# Side-chain preferences of a minibinder against a methyltransferase domain-containing protein

The target is a methyltransferase domain-containing protein, or possibly one domain of it. Its site spans helices and a loop near the N-terminus, an adjoining hydrophobic surface, and a C-terminal strand and turn. The binder is an 88-residue, three-helix protein.

Target sequence: MMTEAELTPAEFWERRYGEADRMWSGKVNTALAAVVADLAPGRSLDLGCGEGGDVLWLAEHGWQATGIDLSQTAVARGRAEALSRGVEATFIAADLGDWIENPRAIDGSEAPFDLVTASFLQSPAHLPRPEALRAAAARVAPGGRLVLVSHGAPPSWAAGEQSGHSGTGHQHHGPGYFPTPEAELADLALHPEVWEVDIAELRHRAAIGPDGEAGTHYDTVVVARKR

Starting binder: MKFLENISEDQFLDFLDDVGHAVLFYYAEWNDNFKTEDSEKLKKLMDDLLKEVRGYYKSDLSKFSNEERKKVVKILNKKLEKIREGFR

In silico complex, binder last:
């Protein structure tokens, strides 16, 4: 009998998705939606798209949207939801480690993307996250944007727990890993001659605390534009 | 500390996603050598909570009253706290 520690990343996520008909709300990320509101639609790529909430929203708003996720189950749900909504979107089941090695062959595009996104690209299972972020930047077209949203600190009711934790190289890339805006930029290593960082901040998001009280979640948001 | 009088459907969906993310955080802590003699009990609590969150996505959440939303918030947060205590 295999334990959680013995699962490959794909097996871990397939088990999580396979335990129910739906894992996530399907809502678009609010920071992403705000950024996109000012952009002419183009071609977009979402890394770790899950069941496709962001991909589907982008497709509904005129984008030629592609999502990549490790889970075949999540991707299949995204395709089914696209059909149900009557929108076209591309969903690809692939390991991001493989995508890093051969991006065009896996994301299916000769041309780079006008928008590359990753929302909560964090996993209890192994994820080569700094490498994936740099590969994401490499896939952005001139004039295009990279948008990252991450859990940036413990919630307000857990003040005094870990904050500002960044890539140490110790295989701890899950949701308990709280990259600050500075840590995200360090991992991205964007050259300032090529990139302009428009946003790198810890955003406050309204949340509901343990006793039903108003609280705050903290999201790291990075928006960079390729010159 | 301000108590929320009303929980919108949008806020409730965000809360459910936030619980899912919190459980994934605890899986990461559990996997990264946080082993106790109660390790299997703790894993079961995490598995059960994630399954319960996903169960709410099967429901027509637009029909939940504010009182029902508040009740679910209390229940799920108690379970998160029990998981958190298992790591102390």
């Amino acid at each position: 009998m295999m334990t959680e520690a013995e699962l490959t990343p794909a097996e871990f996520w397939e088990r999580r998705y396979g335990e129910a008909d739906r894992m996530w709300s399907g809502k678009v990320n609010t920071a992403l939606a705000a950024v996109v509101a000012d952009l002419a639609p183009g071609r977009s790529l979402d890394l770790g798209c899950g069941e496709g909430g962001d991909v589907l929203w982008l497709a509904e708003h005129g984008w030629q949207a592609t999502g990549i996720d490790l889970s075949q189950t999540a991707v299949a749900r995204g395709r089914a939801e696209a059909l149900s909504r009557g929108v076209e979107a591309t969903f690809i089941a692939a390991d991001l480690g493989d995508w890093i090695e051969n991006p065009r062959a896996i994301d299916g595009s000769e041309a780079p993307f006008d928008l590359v996104t990753a929302s909560f690209l964090q996993s209890p299972a192994h994820l080569p996250r700094p490498e994936a972020l740099r590969a994401a930047a490499a896939r952005v077209a001139p004039g295009g944007r990279l948008v990252l949203v991450s859990h940036g600190a413990p919630p307000s009711w857990a003040a005094g727990e870990q904050s500002g934790h960044s890539g140490t190289g110790h295989q701890h890339h899950g949701p308990g890993y709280f990259p600050t805006p500075e840590a995200e930029l360090a991992d991205l290593a964007l050259h300032p001659e090529v990139w302009e960082v428009d946003i790198a901040e810890l955003r406050h998001r309204a949340a509901i605390g343990p006793d039903g009280e108003a609280g705050t979640h903290y999201d790291t948001v990075v928006v960079a534009r390729k010159r | 500390m301000k108590f929320l009088e009303n929980i919108s459907e949008d806020q409730f969906l965000d809360f459910l996603d936030d619980v899912g993310h919190a459980v994934l955080f605890y899986y990461a802590e559990w996997n990264d050598n946080f082993k106790t003699e109660d390790s299997e009990k703790l894993k079961k609590l995490m598995d059960d909570l994630l399954k319960e969150v996903r169960g709410y996505y099967k429901s027509d959440l637009s029909k939940f009253s504010n009182e029902e939303r508040k009740k679910v918030v209390k229940i799920l947060n108690k379970k998160l706290e029990k998981i958190r205590e298992g790591f102390r």

No experimental data underlie these structures or outcomes; all are computed predictions. Each design is compared with its parent, the best design so far, and all mutations are in the binder.

## Helices 1 and 2 and the N-terminal loop

Our model suggests that Leu24→Arg, Leu50→Tyr and Arg54→Gln together severely hinder recognition of the target. No reliable complex is obtained. In the parent, Leu24 on helix 1 rests against target Trp13, Met23, Trp24 and Pro124. On helix 2, Leu50 grazes the target, while Arg54 pairs with target Glu19. Burying a charge at position 24 is a plausible cause, but is not isolated.

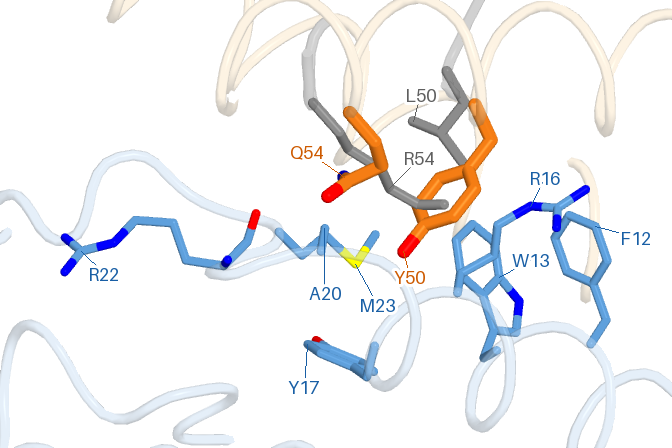
Arg54→Gln and Leu50→Tyr near target Arg16, Ala20 and Met23, with old side chains gray, new ones orange and target residues blue. Dashes in these pictures mark polar contacts in a single prediction; the discussion ignores those that don't recur across predictions.

The next design combines Asp10→Ser, Leu13→Val and Leu24→Arg, and appears in the model to impair binding greatly. Again the placement is uncertain. On helix 1 of the parent, Asp10 forms a salt bridge with target Lys27, and Leu13 lies against target Ser25 and Lys27. Arg24 is common to both designs so far, strengthening the suspicion that its hydrophobic surroundings reject charge.

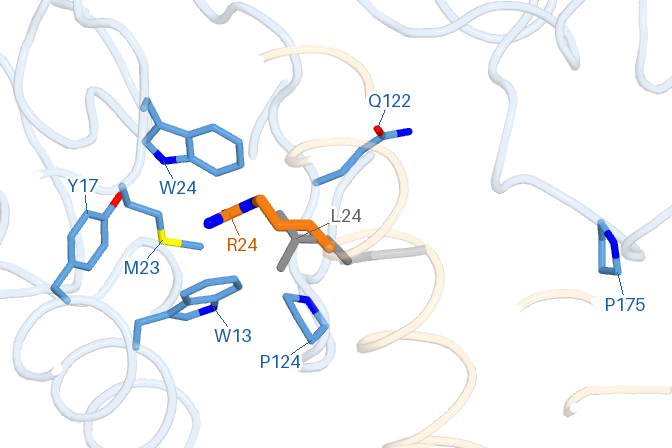
Leu24→Arg beside target Trp13, Met23, Trp24 and Pro124.

The predicted outcome for Glu29→Lys, Asp47→Tyr and Tyr57→Gln is a large loss, with no dependable binding mode. The parent's Glu29 and Asp47 only brush the target, whereas Tyr57 on helix 2 covers the target loop from Arg22 to Ser25. Losing that cover may matter most, although the three mutations cannot be separated here.

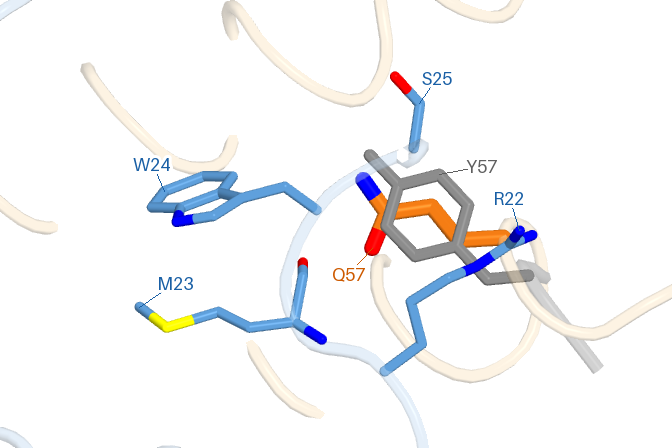
Tyr57→Gln beside target Arg22, Met23, Trp24 and Ser25.

We read Tyr57→Leu as a gain for predicted binding. Leucine retains the packing on target Trp24 and Ser25 and adds a backbone hydrogen bond to target Arg22, while binder Asp17 also comes against Trp24. A smaller hydrophobic side chain may let the loop settle more snugly. This design becomes the parent.

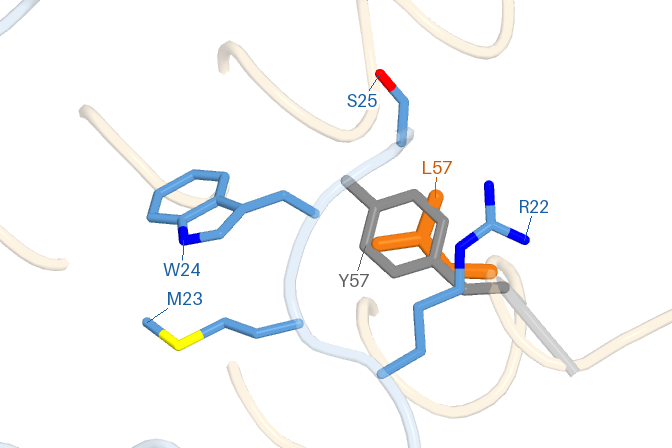
Tyr57→Leu beside the target loop from Arg22 to Ser25.

The Lys2→Arg variant is predicted to perform on par with the parent and is not retained. In the N-terminal loop, Lys2's main-chain hydrogen bond with target Ala214 gives way to a glancing contact, suggesting that this bond contributes little.

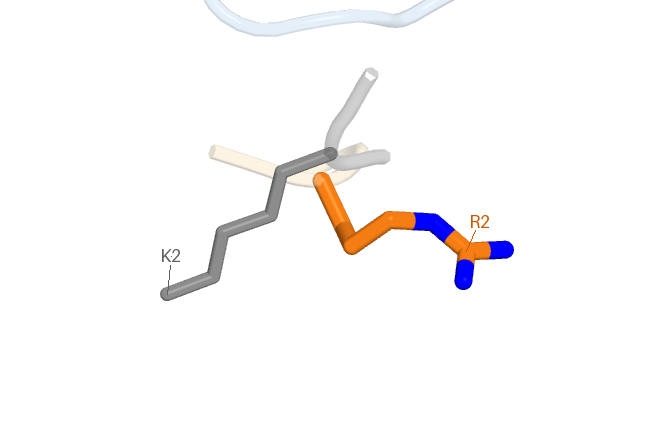
Lys2→Arg, with no target residue close enough to be drawn.

In this binder, Asp17→Tyr sharply reduces predicted binding, leaving no trustworthy pose. Asp17 on helix 1 lies against target Trp24 and hydrogen-bonds to both the backbone and side chain of target Ser25. A bulky ring probably cannot reproduce this close polar fit.

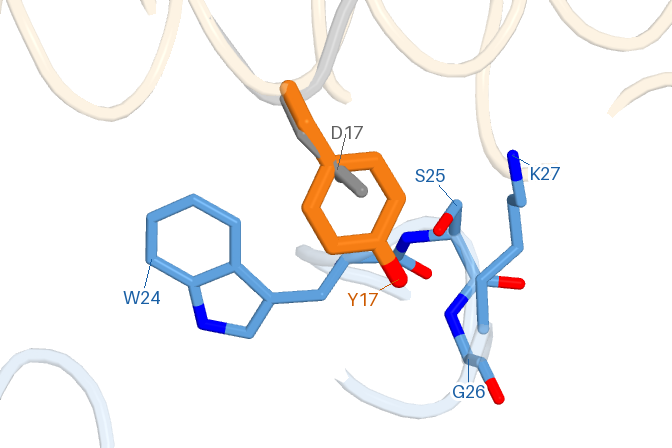
Asp17→Tyr, laid onto the parent's pose, near target Trp24, Ser25 and Lys27.

Our model suggests that Leu57→Gln strongly hinders recognition, and the complex cannot be placed with confidence. Both leucine and tyrosine pack against target Trp24 and Ser25 from this position. Glutamine's effect on its own implies that a hydrophobic surface is needed, and could account for the earlier triple mutant containing it.

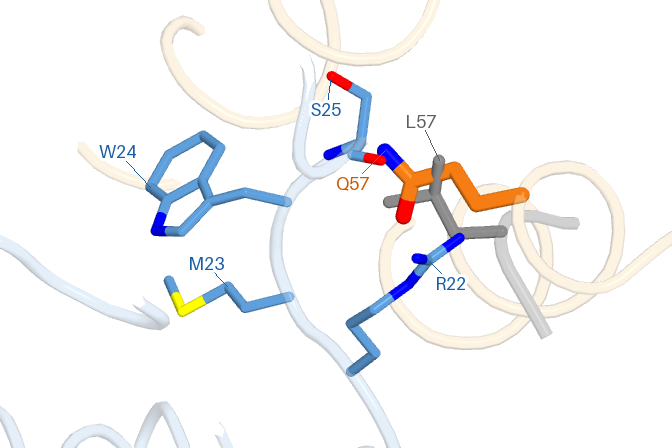
Leu57→Gln beside target Arg22, Met23, Trp24 and Ser25.

## The target's C-terminal turn and the edges of the site

Modeled together, Leu4→Thr, Asp10→Ile and Asn77→His appear to impair binding. Position 4 loses its packing on target Ile208 and Ala214 and its main-chain hydrogen bond with Gly212, and position 10 loses its salt bridge to target Lys27. On helix 3, His77 keeps asparagine's contacts with target Gly209 and Pro210 and adds others with Trp157 and the Ile208 backbone. The losses presumably outweigh these additions.

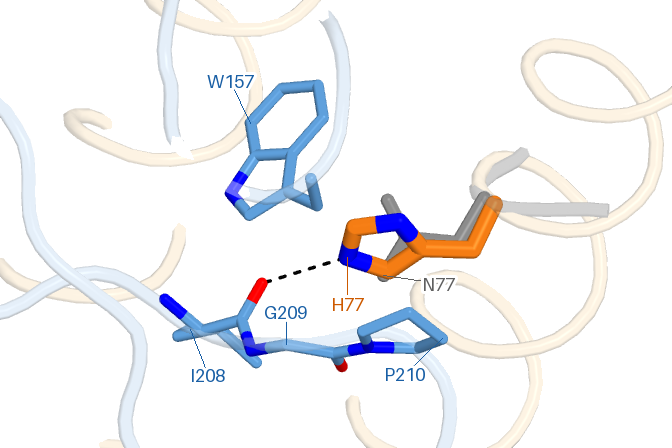
Asn77→His near target Trp157, Ile208, Gly209 and Pro210.

Relative to the parent, the computed outcome for Phe3→Ile is neutral. Contact shifts from target Asp211 and Gly212 to Glu213, and binder Arg54 no longer packs on target Arg16. The ring seems dispensable at this polar turn, though the parent keeps it.

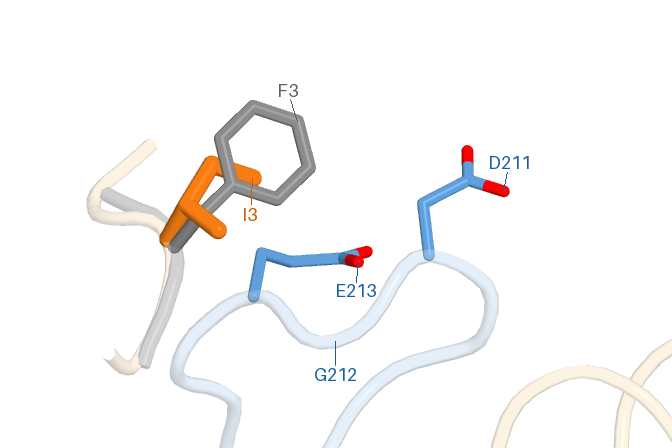
Phe3→Ile beside target Asp211, Gly212 and Glu213.

On our reading of the prediction, Arg54→Ser is a gain for binding. Arginine hydrogen-bonds to the backbone of target Arg16, but also places positive charge beside it. Serine keeps the contact with target Ala20 and hydrogen-bonds to the backbone of Asp21 and Arg22. Binder Asp47 now forms a salt bridge with target Arg16, despite nearing Glu19, and binder Leu24 gains contact with target Met23. Relieved repulsion and a closer fit probably both help, and this design becomes the parent.

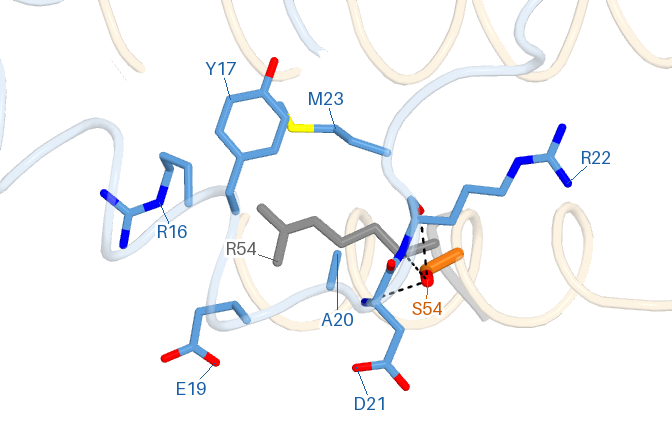
Arg54→Ser near target Arg16, Ala20, Asp21 and Arg22.

The Phe3→Gln variant is expected to bind about as well as the parent and is set aside. Glutamine preserves the contacts with target Asp211 and Gly212 and adds a hydrogen bond to the Asp211 backbone. Position 3 thus seems to accept aromatic, aliphatic and polar side chains alike.

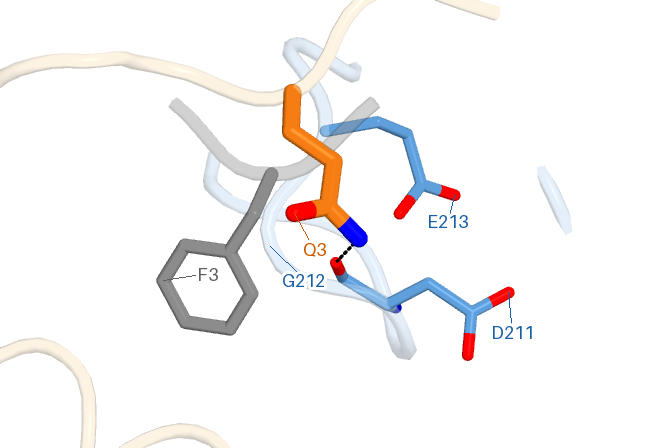
Phe3→Gln beside target Asp211, Gly212 and Glu213.

Arg84→Gln does not appreciably alter predicted binding, and the parent stands. The salt bridge from helix 3 to target Glu161 disappears, with no lasting contact in its place. Peripheral ion pairs often contribute little because water competes for both charges.

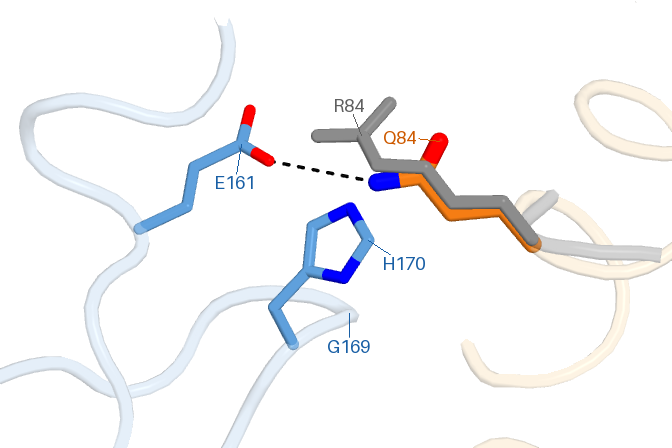
Arg84→Gln near target Glu161, Gly169 and His170.

## The binder's loops and neighboring helices

Our model suggests that Phe34→Trp, Lys43→Asn and Arg84→Lys together have little effect on recognition. Trp34, in the loop after helix 1, grazes target Ala5, and Lys84 maintains the salt bridge to target Glu161. On helix 2, Asn43 still touches target Glu4, but sheds both lysine's salt bridge to it and the repulsion from target Arg16. These effects may offset each other, and the mutations are not retained.

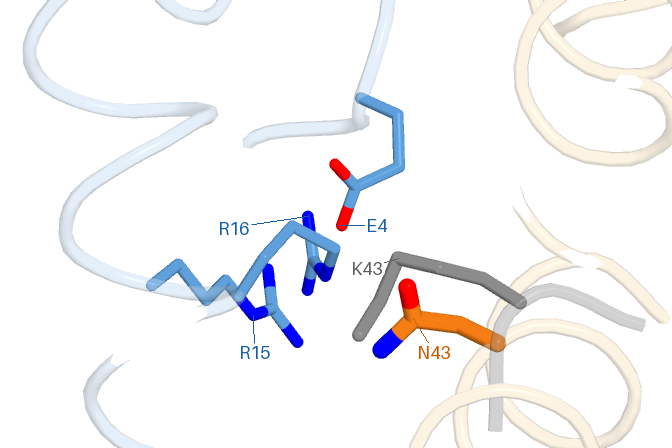
Lys43→Asn near target Glu4, Arg15 and Arg16.

When Leu4→Ile is modeled, binding appears essentially unaffected. Isoleucine reproduces the packing on target Ile208, Glu213 and Ala214 and the main-chain hydrogen bond with Gly212. Either hydrophobic isomer seems adequate, and leucine stays.

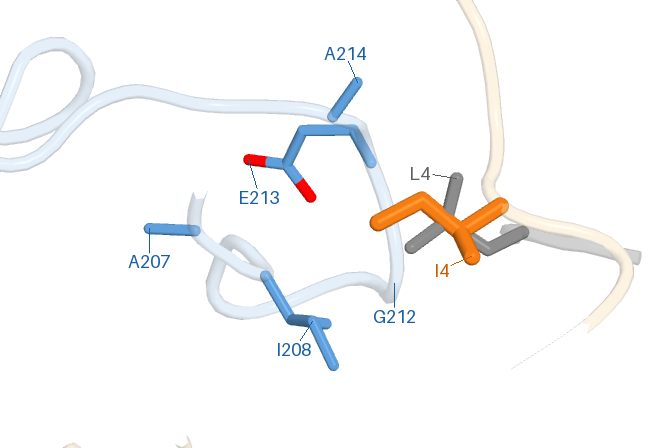
Leu4→Ile beside target Ile208, Gly212, Glu213 and Ala214.

The predicted outcome for Asn33→Lys is no meaningful change from the parent, which is kept. Neither side chain makes persistent contact with the target from this loop position.

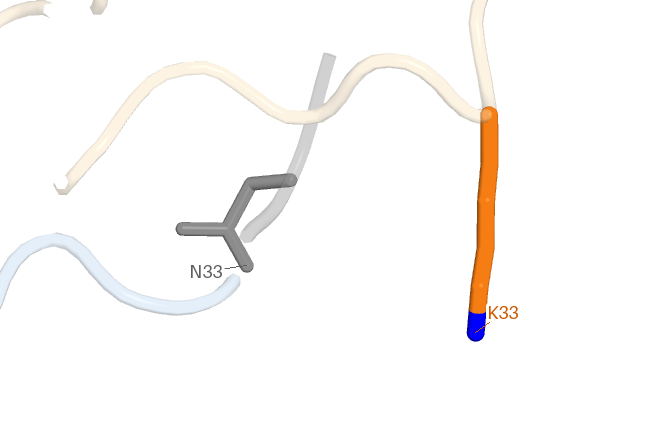
Asn33→Lys, with the parent laid onto the new pose and no target residue close enough to be drawn.

We read Phe34→Pro as immaterial to predicted binding, and it is not carried forward. Neither residue engages the target steadily, and the loop apparently tolerates proline's backbone constraint.

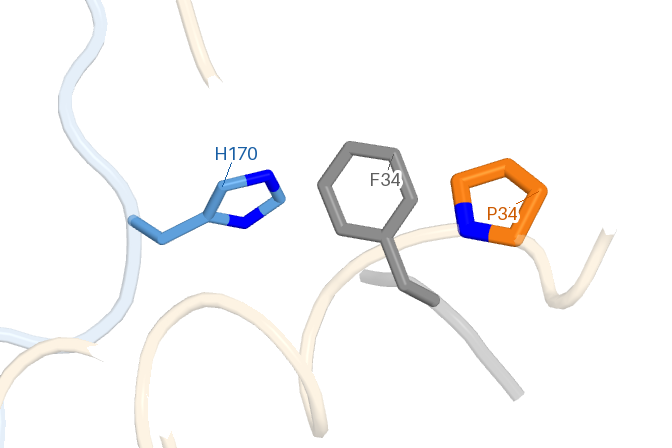
Phe34→Pro, with target His170 nearby.

The Leu50→Lys variant is predicted to perform worse than the parent. Leucine touches the target only lightly, whereas lysine forms a salt bridge with target Glu19 and a hydrogen bond to the Arg16 backbone. However, it brings positive charge close to that arginine. Binder Leu24 and Tyr27 also lose contact with target Pro124, and Tyr27 with target Phe12. The new polar contacts seem not to repay the repulsion and disturbed packing.

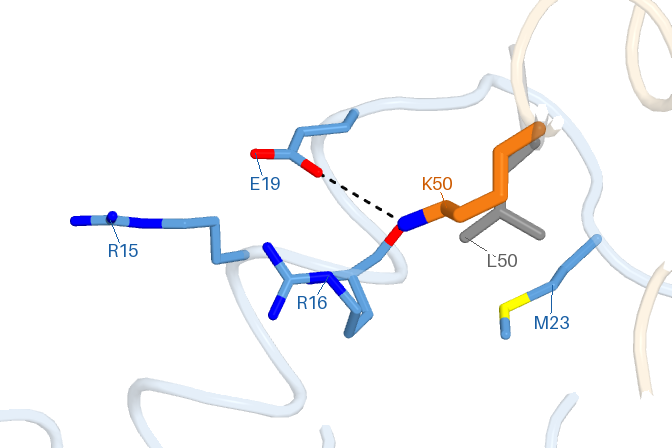
Leu50→Lys near target Arg15, Arg16, Glu19 and Met23.

In this binder, Gly20→Thr, Asn33→Ser and Lys43→Val together boost predicted binding. On helix 1, Thr20 packs against target Met23 and Trp24, where glycine only grazed Trp24. Val43 keeps contact with target Glu4, giving up the salt bridge but removing a positive charge near target Arg16. Ser33 remains clear of the target. Elsewhere, binder Lys51 pairs with target Glu19, and binder Trp30 and Leu50 settle against target Ala5 and Arg16, respectively. Better filling and less repulsion are plausible reasons, but no mutation can be credited alone. All three are retained.

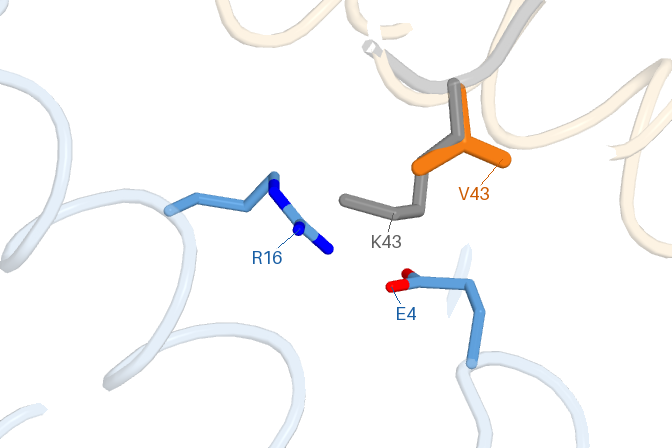
Lys43→Val near target Glu4 and Arg16.

## The assembled interface

The best design carries Gly20→Thr, Asn33→Ser, Lys43→Val, Arg54→Ser and Tyr57→Leu. It is predicted to bind far better than the starting binder, with a confidently modeled interface.

Its sequence is: MKFLENISEDQFLDFLDDVTHAVLFYYAEWNDSFKTEDSEKLVKLMDDLLKEVSGYLKSDLSKFSNEERKKVVKILNKKLEKIREGFR

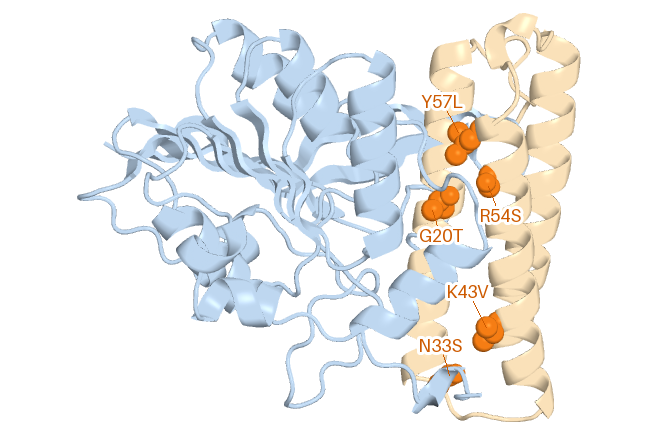
The whole final complex, with the target pale blue, the binder pale orange and side chains that differ from the start as orange spheres.

The predictions favor close coverage of the target loop from Ala20 to Lys27. This calls for a hydrophobic residue at binder position 57, preferably leucine, a compact hydrogen-bond acceptor such as aspartate at 17, and a small polar residue such as serine at 54. Leu24 and Thr20 pack around target Trp24, and Asp10 and Asp14 complement target Lys27, although these positions are either unvaried or varied only in combination.

The unvaried His21, Phe25 and Tyr27 extend the interface to target Phe120, Phe178 and Phe12, respectively, and Asp18 pairs with target Arg205. At target Ile208, binder position 4 accepts leucine or isoleucine. Positions 2, 3, 33, 34 and 84 tolerate the substitutions tried.

The predictions disfavor glutamine at 57, a bulky ring at 17 and probably arginine at 24. Near target Arg16, they favor uncharged residues at 50, 54 and, less certainly, 43, leaving binder Asp47 to pair with that arginine and Lys51 with target Glu19.